Scientist: How does an antibody grip a mostly helical surface where aromatic rings sit between a cluster of lysines and several acidic side chains? That is the problem at this site on bacterial ribosome hibernation promoting factor.

The target sequence: MRVTFTARHFKASEQLRQYAENEVKKLKKFFDGIVDCDVILTKQRANCTVEITINVHNSVLPVKETSDDFFKSIDLAVEKMERQLKKYKEKLRGHPRKKLSESIPIVKEEKEKIEQI

The starting antibody Fv: VH: DVQLQESGPSLVKPSQTLSLTCSVTGDSITNNPWSWIRKFPGNRLEYMGYVSGSGYAYYNPSLKSRISITRDTSKNQYYLDLNSVTTEDTATYYCANFFGTYWGQGTLVTVSA VL: DIVLTQSPATLSVTPGNSVSLSCRASQSVDDFLHWYQQKSHESPRLLIKAASESVSGIPSRFSGSGSGTDFTLSINSVETEDFGMYFCQQYLSKPYTFGGGTKLEIK

Predicted complex (target, then binder):
Amino acid sequence: MRVTFTARHFKASEQLRQYAENEVKKLKKFFDGIVDCDVILTKQRANCTVEITINVHNSVLPVKETSDDFFKSIDLAVEKMERQLKKYKEKLRGHPRKKLSESIPIVKEEKEKIEQI
Amino acid sequence: DVQLQESGPSLVKPSQTLSLTCSVTGDSITNNPWSWIRKFPGNRLEYMGYVSGSGYAYYNPSLKSRISITRDTSKNQYYLDLNSVTTEDTATYYCANFFGTYWGQGTLVTVSA
Amino acid sequence: DIVLTQSPATLSVTPGNSVSLSCRASQSVDDFLHWYQQKSHESPRLLIKAASESVSGIPSRFSGSGSGTDFTLSINSVETEDFGMYFCQQYLSKPYTFGGGTKLEIK
Repeated sequence: MRVTFTARHFKASEQLRQYAENEVKKLKKFFDGIVDCDVILTKQRANCTVEITINVHNSVLPVKETSDDFFKSIDLAVEKMERQLKKYKEKLRGHPRKKLSESIPIVKEEKEKIEQI
Repeated sequence: DVQLQESGPSLVKPSQTLSLTCSVTGDSITNNPWSWIRKFPGNRLEYMGYVSGSGYAYYNPSLKSRISITRDTSKNQYYLDLNSVTTEDTATYYCANFFGTYWGQGTLVTVSA
Repeated sequence: DIVLTQSPATLSVTPGNSVSLSCRASQSVDDFLHWYQQKSHESPRLLIKAASESVSGIPSRFSGSGSGTDFTLSINSVETEDFGMYFCQQYLSKPYTFGGGTKLEIK
């Protein structure tokens, strides 16, 4: 599973990046067909928003959570994505072959510089 | 370098609240979640929970109604409160960063009448 | 809760010999497993992260292997300062849990 981490409008600490990547990588226990995972952290004043987008064969599963704390927002987003992956896995058991088609190329990026407003 | 040190009473009576402080130097507590872990007699370790710099906390369900982990960013400290203690809460209590790379020295707390 | 079972409970070794310590999980923890050392009157020290990743400042004689449910901590050429307790910890699923420990002692 490839994980891409992006921080917008702030410089993320190494500890925050490591926490996000570790917690997101735990999602593979719910579905082993995850190809890549994009994690975007956005800071706007007191709002800490985490967007997790998971790419699985021809499907994109997005979640978004906002709170006053990135660690909290990561935990909430991961919990929400767990539920989405369980639902997706159950749909595949009903229609296993219809979910397989062409893949989109995966781009792994390092932490991006902070964008100024 | 980062250093953690536990402080608080070494003896607490049953039914009282056990209250400990972890003082952090060499890093801001806003940069990690910070954990409390305890070691019982007989070398059993228990992960108690963590708190972030903004006060977001996780608690082990075995302690959920009795535990509180808080912080004070201006003092660069975080705290453990364990309510309604019994002799079974006698342990060495450690503070640590979430990733387990820095630990305090530990403080033995005995719960006894 | 995920139970971690460490074996043996006590391991006696002559300095200079190599040893392996076992940690077994009740269900898969993938590679989300840490190894800690705790010497008498000291705090725990992280030896190996993520089952097999090295930690800065830890001697290279310590290595970890395994994934899923079976994990091994290896110590090549045990030194006298290595005697003490060794714990595994899983951090995949909350609550995070520790193994019961292996005591490494001089033979």

Colleague: It has to cover the rings while giving buried charges suitable partners. All structures and binding changes here are computed rather than measured, reflecting how a model judges each variant's interface. Numbering is sequential along each chain. Antibody residues are marked heavy or light, and unmarked ones belong to the target.

Scientist: What comes of S to D at heavy position 52, with Y to L at light position 91?

Colleague: Computed binding goes down sharply. In the starting design, our current lead, heavy S52 hydrogen-bonds to D69 and rests against F71, while light Y91 makes a backbone hydrogen bond with K26. Aspartate may repel D69, but the candidate has no reliable modelled arrangement to check that against.

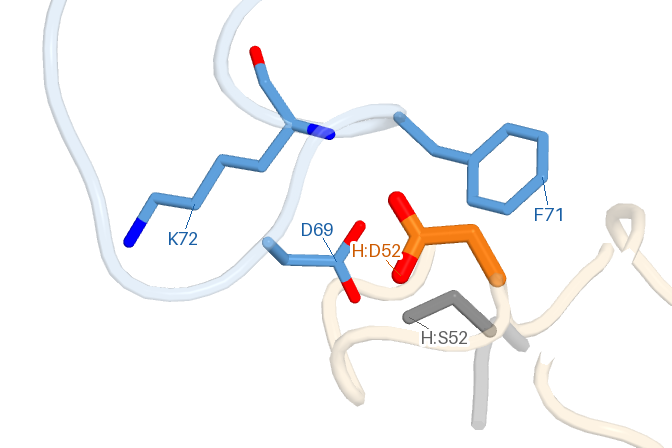
S to D at heavy 52, overlaid on the earlier pose, with the old side chain gray, the new one orange and target D69, F71 and K72 blue. Only one of the repeated predictions is pictured each time, with dashes for its possible hydrogen bonds; only those that persist from model to model count as bonds in the text.

Scientist: And S to D at heavy position 54, with Y to N at light position 91?

Colleague: Predicted affinity decreases greatly. Heavy S54 also hydrogen-bonds to D69, so charge repulsion is again plausible. However, the antibody's placement is uncertain, and the light substitution could contribute.

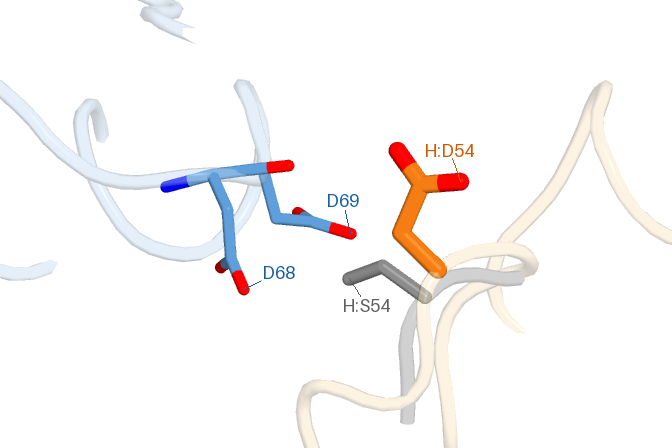
S to D at heavy 54, with target D68 and D69.

Scientist: What about Y to L at heavy position 56, plus L to P at light position 92?

Colleague: That comes out far behind in the prediction. Heavy Y56 lies against F71, K72 and D75, hydrogen-bonding to the last, and light L92 leans on K26 and K29. Leucine lacks the hydroxyl and proline constrains a loop, but without a dependable structure either explanation is a guess.

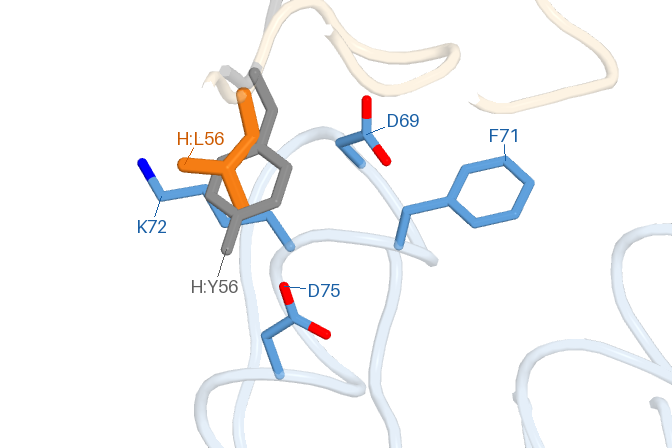
Y to L at heavy 56, overlaid on the earlier pose, with target D69, F71, K72 and D75.

Scientist: Take P to G at heavy position 33, and F to Y at light position 32.

Colleague: This is expected to be a much weaker binder. Heavy G33 trades proline's packing against Y19 and F71 for a backbone hydrogen bond with Q15. Light Y32 keeps the contacts with K25 and K26 and bonds to the N22 backbone. The new bonds may not repay uncovering the target's rings, though the substitutions aren't separated.

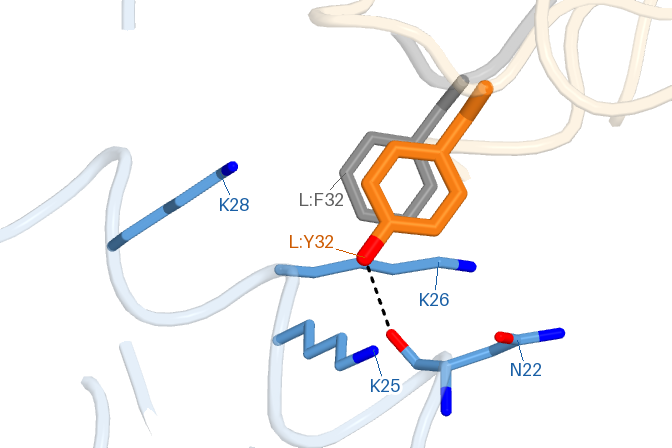
F to Y at light 32, with target N22, K25, K26 and K28.

Scientist: How about S to N at heavy position 52, with Y to L at light position 96?

Colleague: Computed binding goes down a long way. Heavy S52 fits beside D69 and F71, whereas light Y96 only grazes E23 and K26. No trustworthy complex emerges, so the cause stays open.

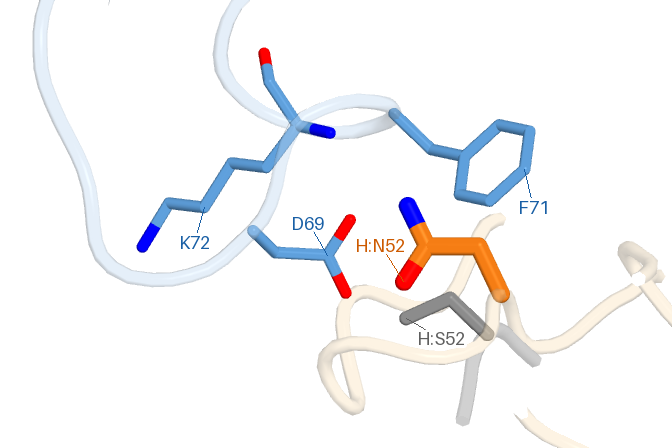
S to N at heavy 52, overlaid on the earlier pose, with target D69, F71 and K72.

Scientist: What does F to L at light position 32 do alone?

Colleague: It is expected to hurt badly. The phenylalanine lies against K25 and K26, and a flat ring probably covers lysine's hydrocarbon stem better than branched leucine does. Where the leucine would sit is unresolved.

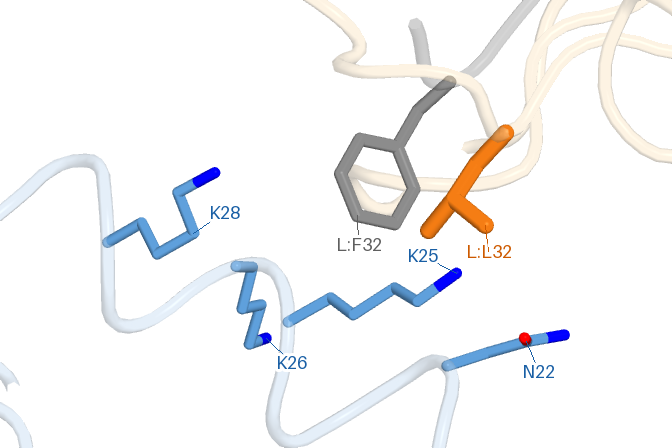
F to L at light 32, with target N22, K25, K26 and K28.

Scientist: And F to Y at heavy position 98?

Colleague: Predicted affinity increases, and this becomes the current lead. The ring still rests on Y19, and its new hydroxyl hydrogen-bonds to E23. Light Y96 also gains a hydrogen bond to K26. The likely benefit is adding polar partners without sacrificing packing.

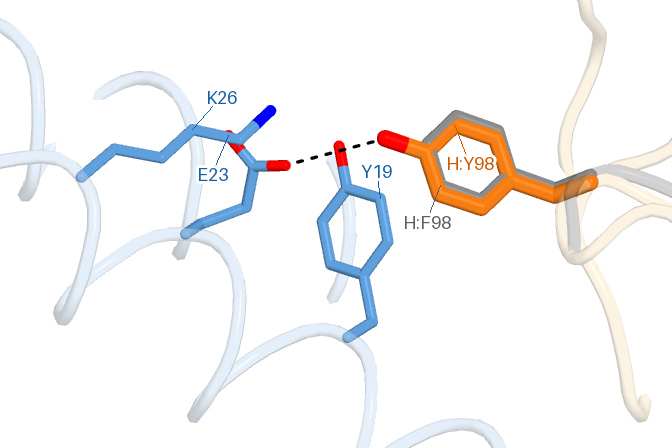
F to Y at heavy 98, with target Y19, E23 and K26.

Scientist: From there, what about Y to W at heavy position 98, and F to E at heavy position 99?

Colleague: The pair comes out far behind in the prediction. Tryptophan keeps the Y19 contact but loses the E23 bond, and light Y96 loses its bond to K26. Heavy F99 covers Q15, Q18 and Y19, while glutamate merely brushes the glutamines. Either substitution could matter.

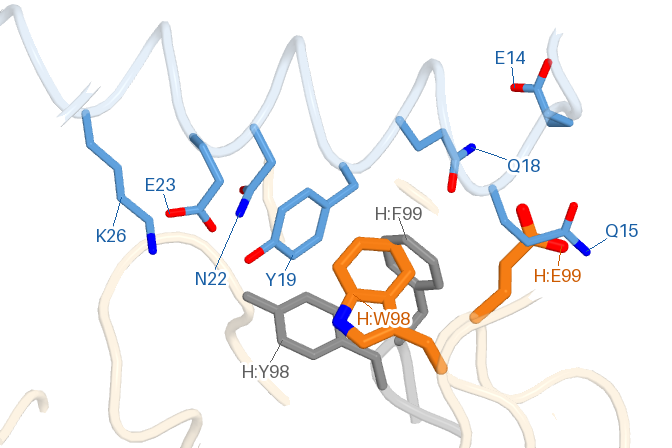
Y to W at heavy 98 and F to E at heavy 99, with target Q15, Q18, Y19, E23 and K26.

Scientist: Consider F to V at heavy position 99, with Y to F at light position 96.

Colleague: Predicted affinity decreases steeply. The shorter valine packs only against Q18, and light F96 has no hydroxyl to offer K26. Both lost coverage and the missing bond may contribute.

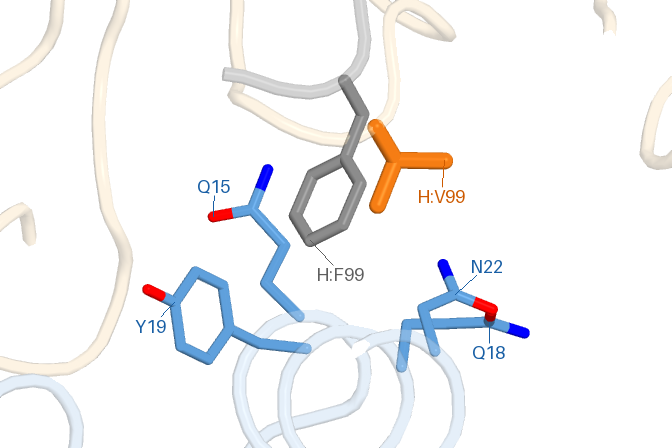
F to V at heavy 99, with target Q15, Q18, Y19 and N22.

Scientist: What of N to Q at heavy position 31, with F to N at heavy position 99?

Colleague: That candidate is expected to be a far weaker binder. Heavy Q31 turns a glancing contact with S13 into a backbone hydrogen bond, and heavy N99 bonds to Q18. These apparently cannot replace the ring's broad packing.

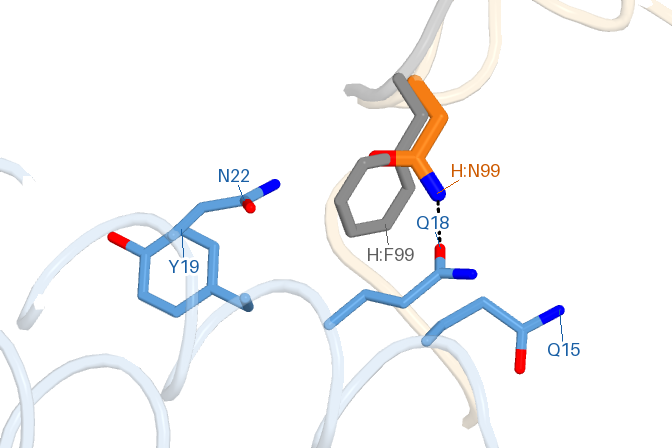
F to N at heavy 99, with target Q15, Q18, Y19 and N22.

Scientist: And Y to A at heavy position 56, with F to M at heavy position 99?

Colleague: Computed binding goes down heavily. Alanine scarcely reaches K72, and methionine covers Q15 and Q18 but misses Y19. Heavy S52 also leaves F71, and light K94 loses its salt bridge with D75, so the damage seems to spread beyond the substituted positions.

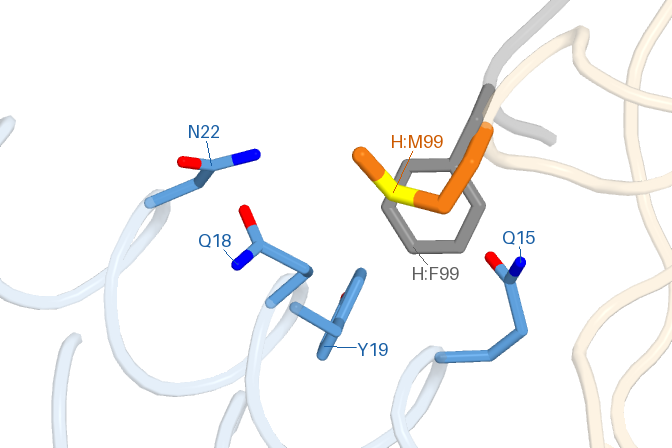
F to M at heavy 99, with target Q15, Q18, Y19 and N22.

Scientist: How does F to P at heavy position 99 fare alongside F to Y at light position 32?

Colleague: The combination is expected to hurt greatly. Proline makes no lasting target contact, and light Y32 lies against N22 and K25 as the antibody shifts. Heavy Y50 and light K94 gain contacts with Y19, but heavy Y98 loses its E23 bond and light Y91 its K26 bond. Neither substitution can be blamed alone.

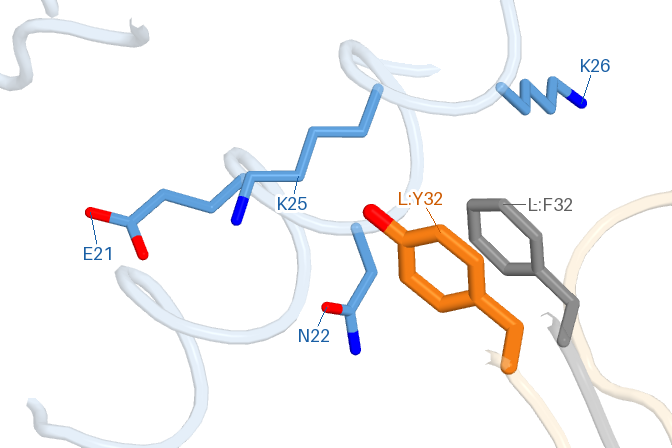
F to Y at light 32, with target E21, N22, K25 and K26.

Scientist: What about S to I at light position 93?

Colleague: Predicted affinity decreases. Serine hydrogen-bonds to K29, while isoleucine only skims it, suggesting that this lysine prefers a polar partner here.

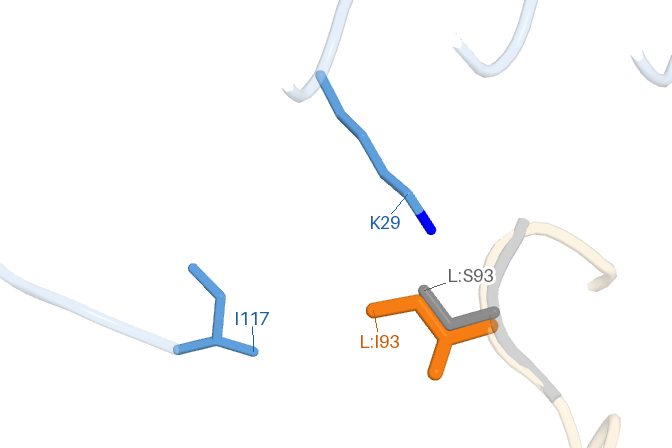
S to I at light 93, with target K29 and I117.

Scientist: And S to I at heavy position 52?

Colleague: It comes out behind in the prediction. Isoleucine presses against D69, F71 and K72 but gives up the D69 hydrogen bond. Although backbone bonds appear elsewhere, heavy Y50 loses its bond to Y19, and heavy Y56 comes off D69 and F71. The extra bulk may disturb its neighbours.

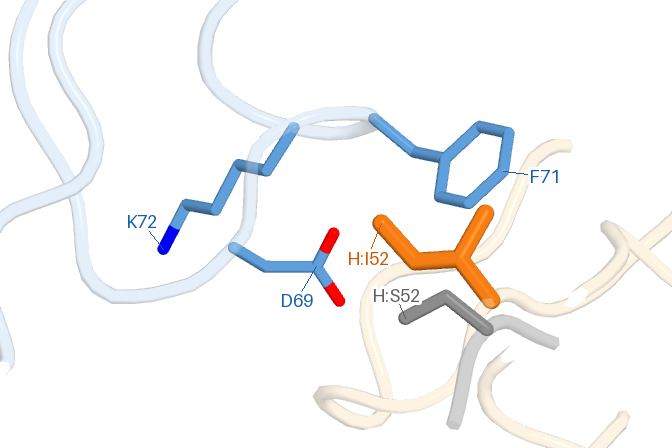
S to I at heavy 52, with target D69, F71 and K72.

Scientist: What follows from Y to N at heavy position 56?

Colleague: Computed binding goes down sharply. Asparagine hardly meets K72, and D75 loses its links to heavy position 56, heavy Y50 and light K94. Polarity without reach appears insufficient.

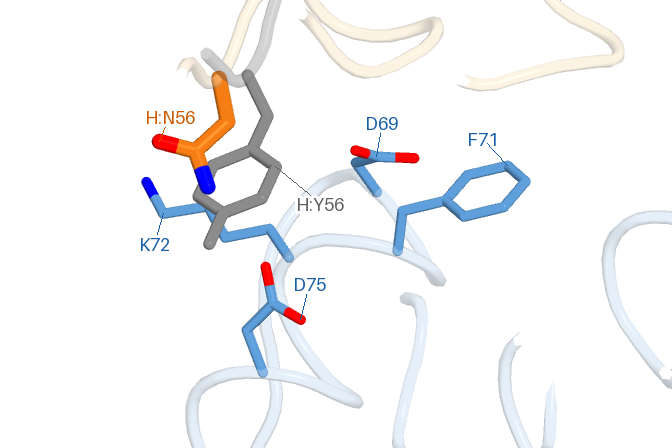
Y to N at heavy 56, with target D69, F71, K72 and D75.

Scientist: How about Y to R at heavy position 56, with Y to L at heavy position 59?

Colleague: This is expected to be a stronger binder, and it becomes the current lead. Arginine lies along K72 and D75 and forms salt bridges with D75 and E79. The antibody shifts: heavy S52 switches its hydrogen bond from D69 to D75, heavy S54 makes a backbone bond with K72, and heavy R71 in the framework pairs with D69. Heavy N32 leaves Q15, and heavy Y50 loses its D75 bond. A long, positive side chain plausibly suits this acidic patch. Heavy position 59 has no persistent target contact before or after, but an indirect contribution remains possible.

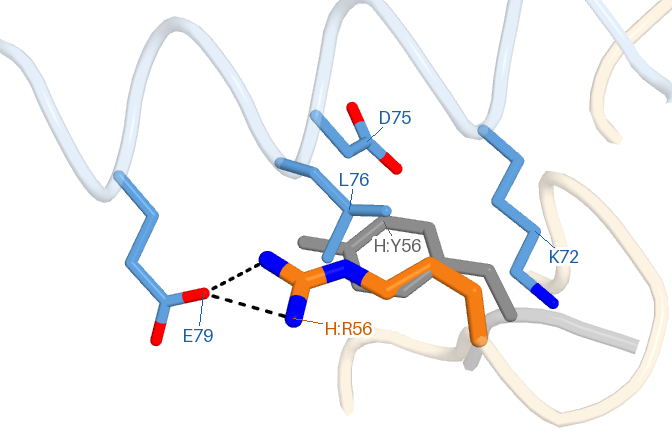
Y to R at heavy 56, with the old binder overlaid on the new pose beside target K72, D75, L76 and E79.

Scientist: Which design is best overall?

Colleague: That candidate, which comes out ahead of the start in the prediction and has a confidently modelled interface. It carries Y to R at position 56, Y to L at position 59 and F to Y at position 98, all in the heavy chain.

Its sequence: VH: DVQLQESGPSLVKPSQTLSLTCSVTGDSITNNPWSWIRKFPGNRLEYMGYVSGSGRAYLNPSLKSRISITRDTSKNQYYLDLNSVTTEDTATYYCANYFGTYWGQGTLVTVSA VL: DIVLTQSPATLSVTPGNSVSLSCRASQSVDDFLHWYQQKSHESPRLLIKAASESVSGIPSRFSGSGSGTDFTLSINSVETEDFGMYFCQQYLSKPYTFGGGTKLEIK

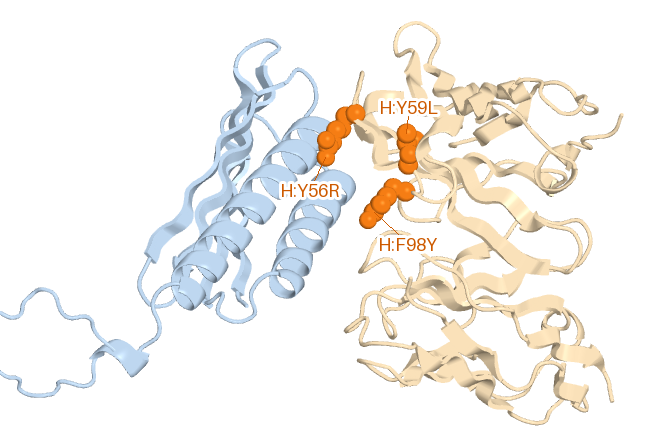
The whole final complex, with the target pale blue, the binder pale orange and side chains that differ from the start as orange spheres.

Scientist: So what does this target want from a binder?

Colleague: The predictions favor ring packing around Y19 and F71: proline at heavy 33, phenylalanine at heavy 99 and tyrosine at heavy 98, whose hydroxyl also reaches E23. The evidence for heavy 33 and 99 comes only from paired substitutions. By the acidic patch, they favor a small hydrogen-bonding serine at heavy 52 and a side chain at heavy 56 long enough to bond with D75, with arginine doing best alongside leucine at heavy 59. Facing the lysines, they favor phenylalanine at light 32, serine at light 93 and probably tyrosine at light 96.

They discourage short side chains at heavy 56, extra bulk at heavy 52 and, more tentatively, acids beside D69. Above all, they favor hydrogen bonds added to existing packing over those gained by giving it up.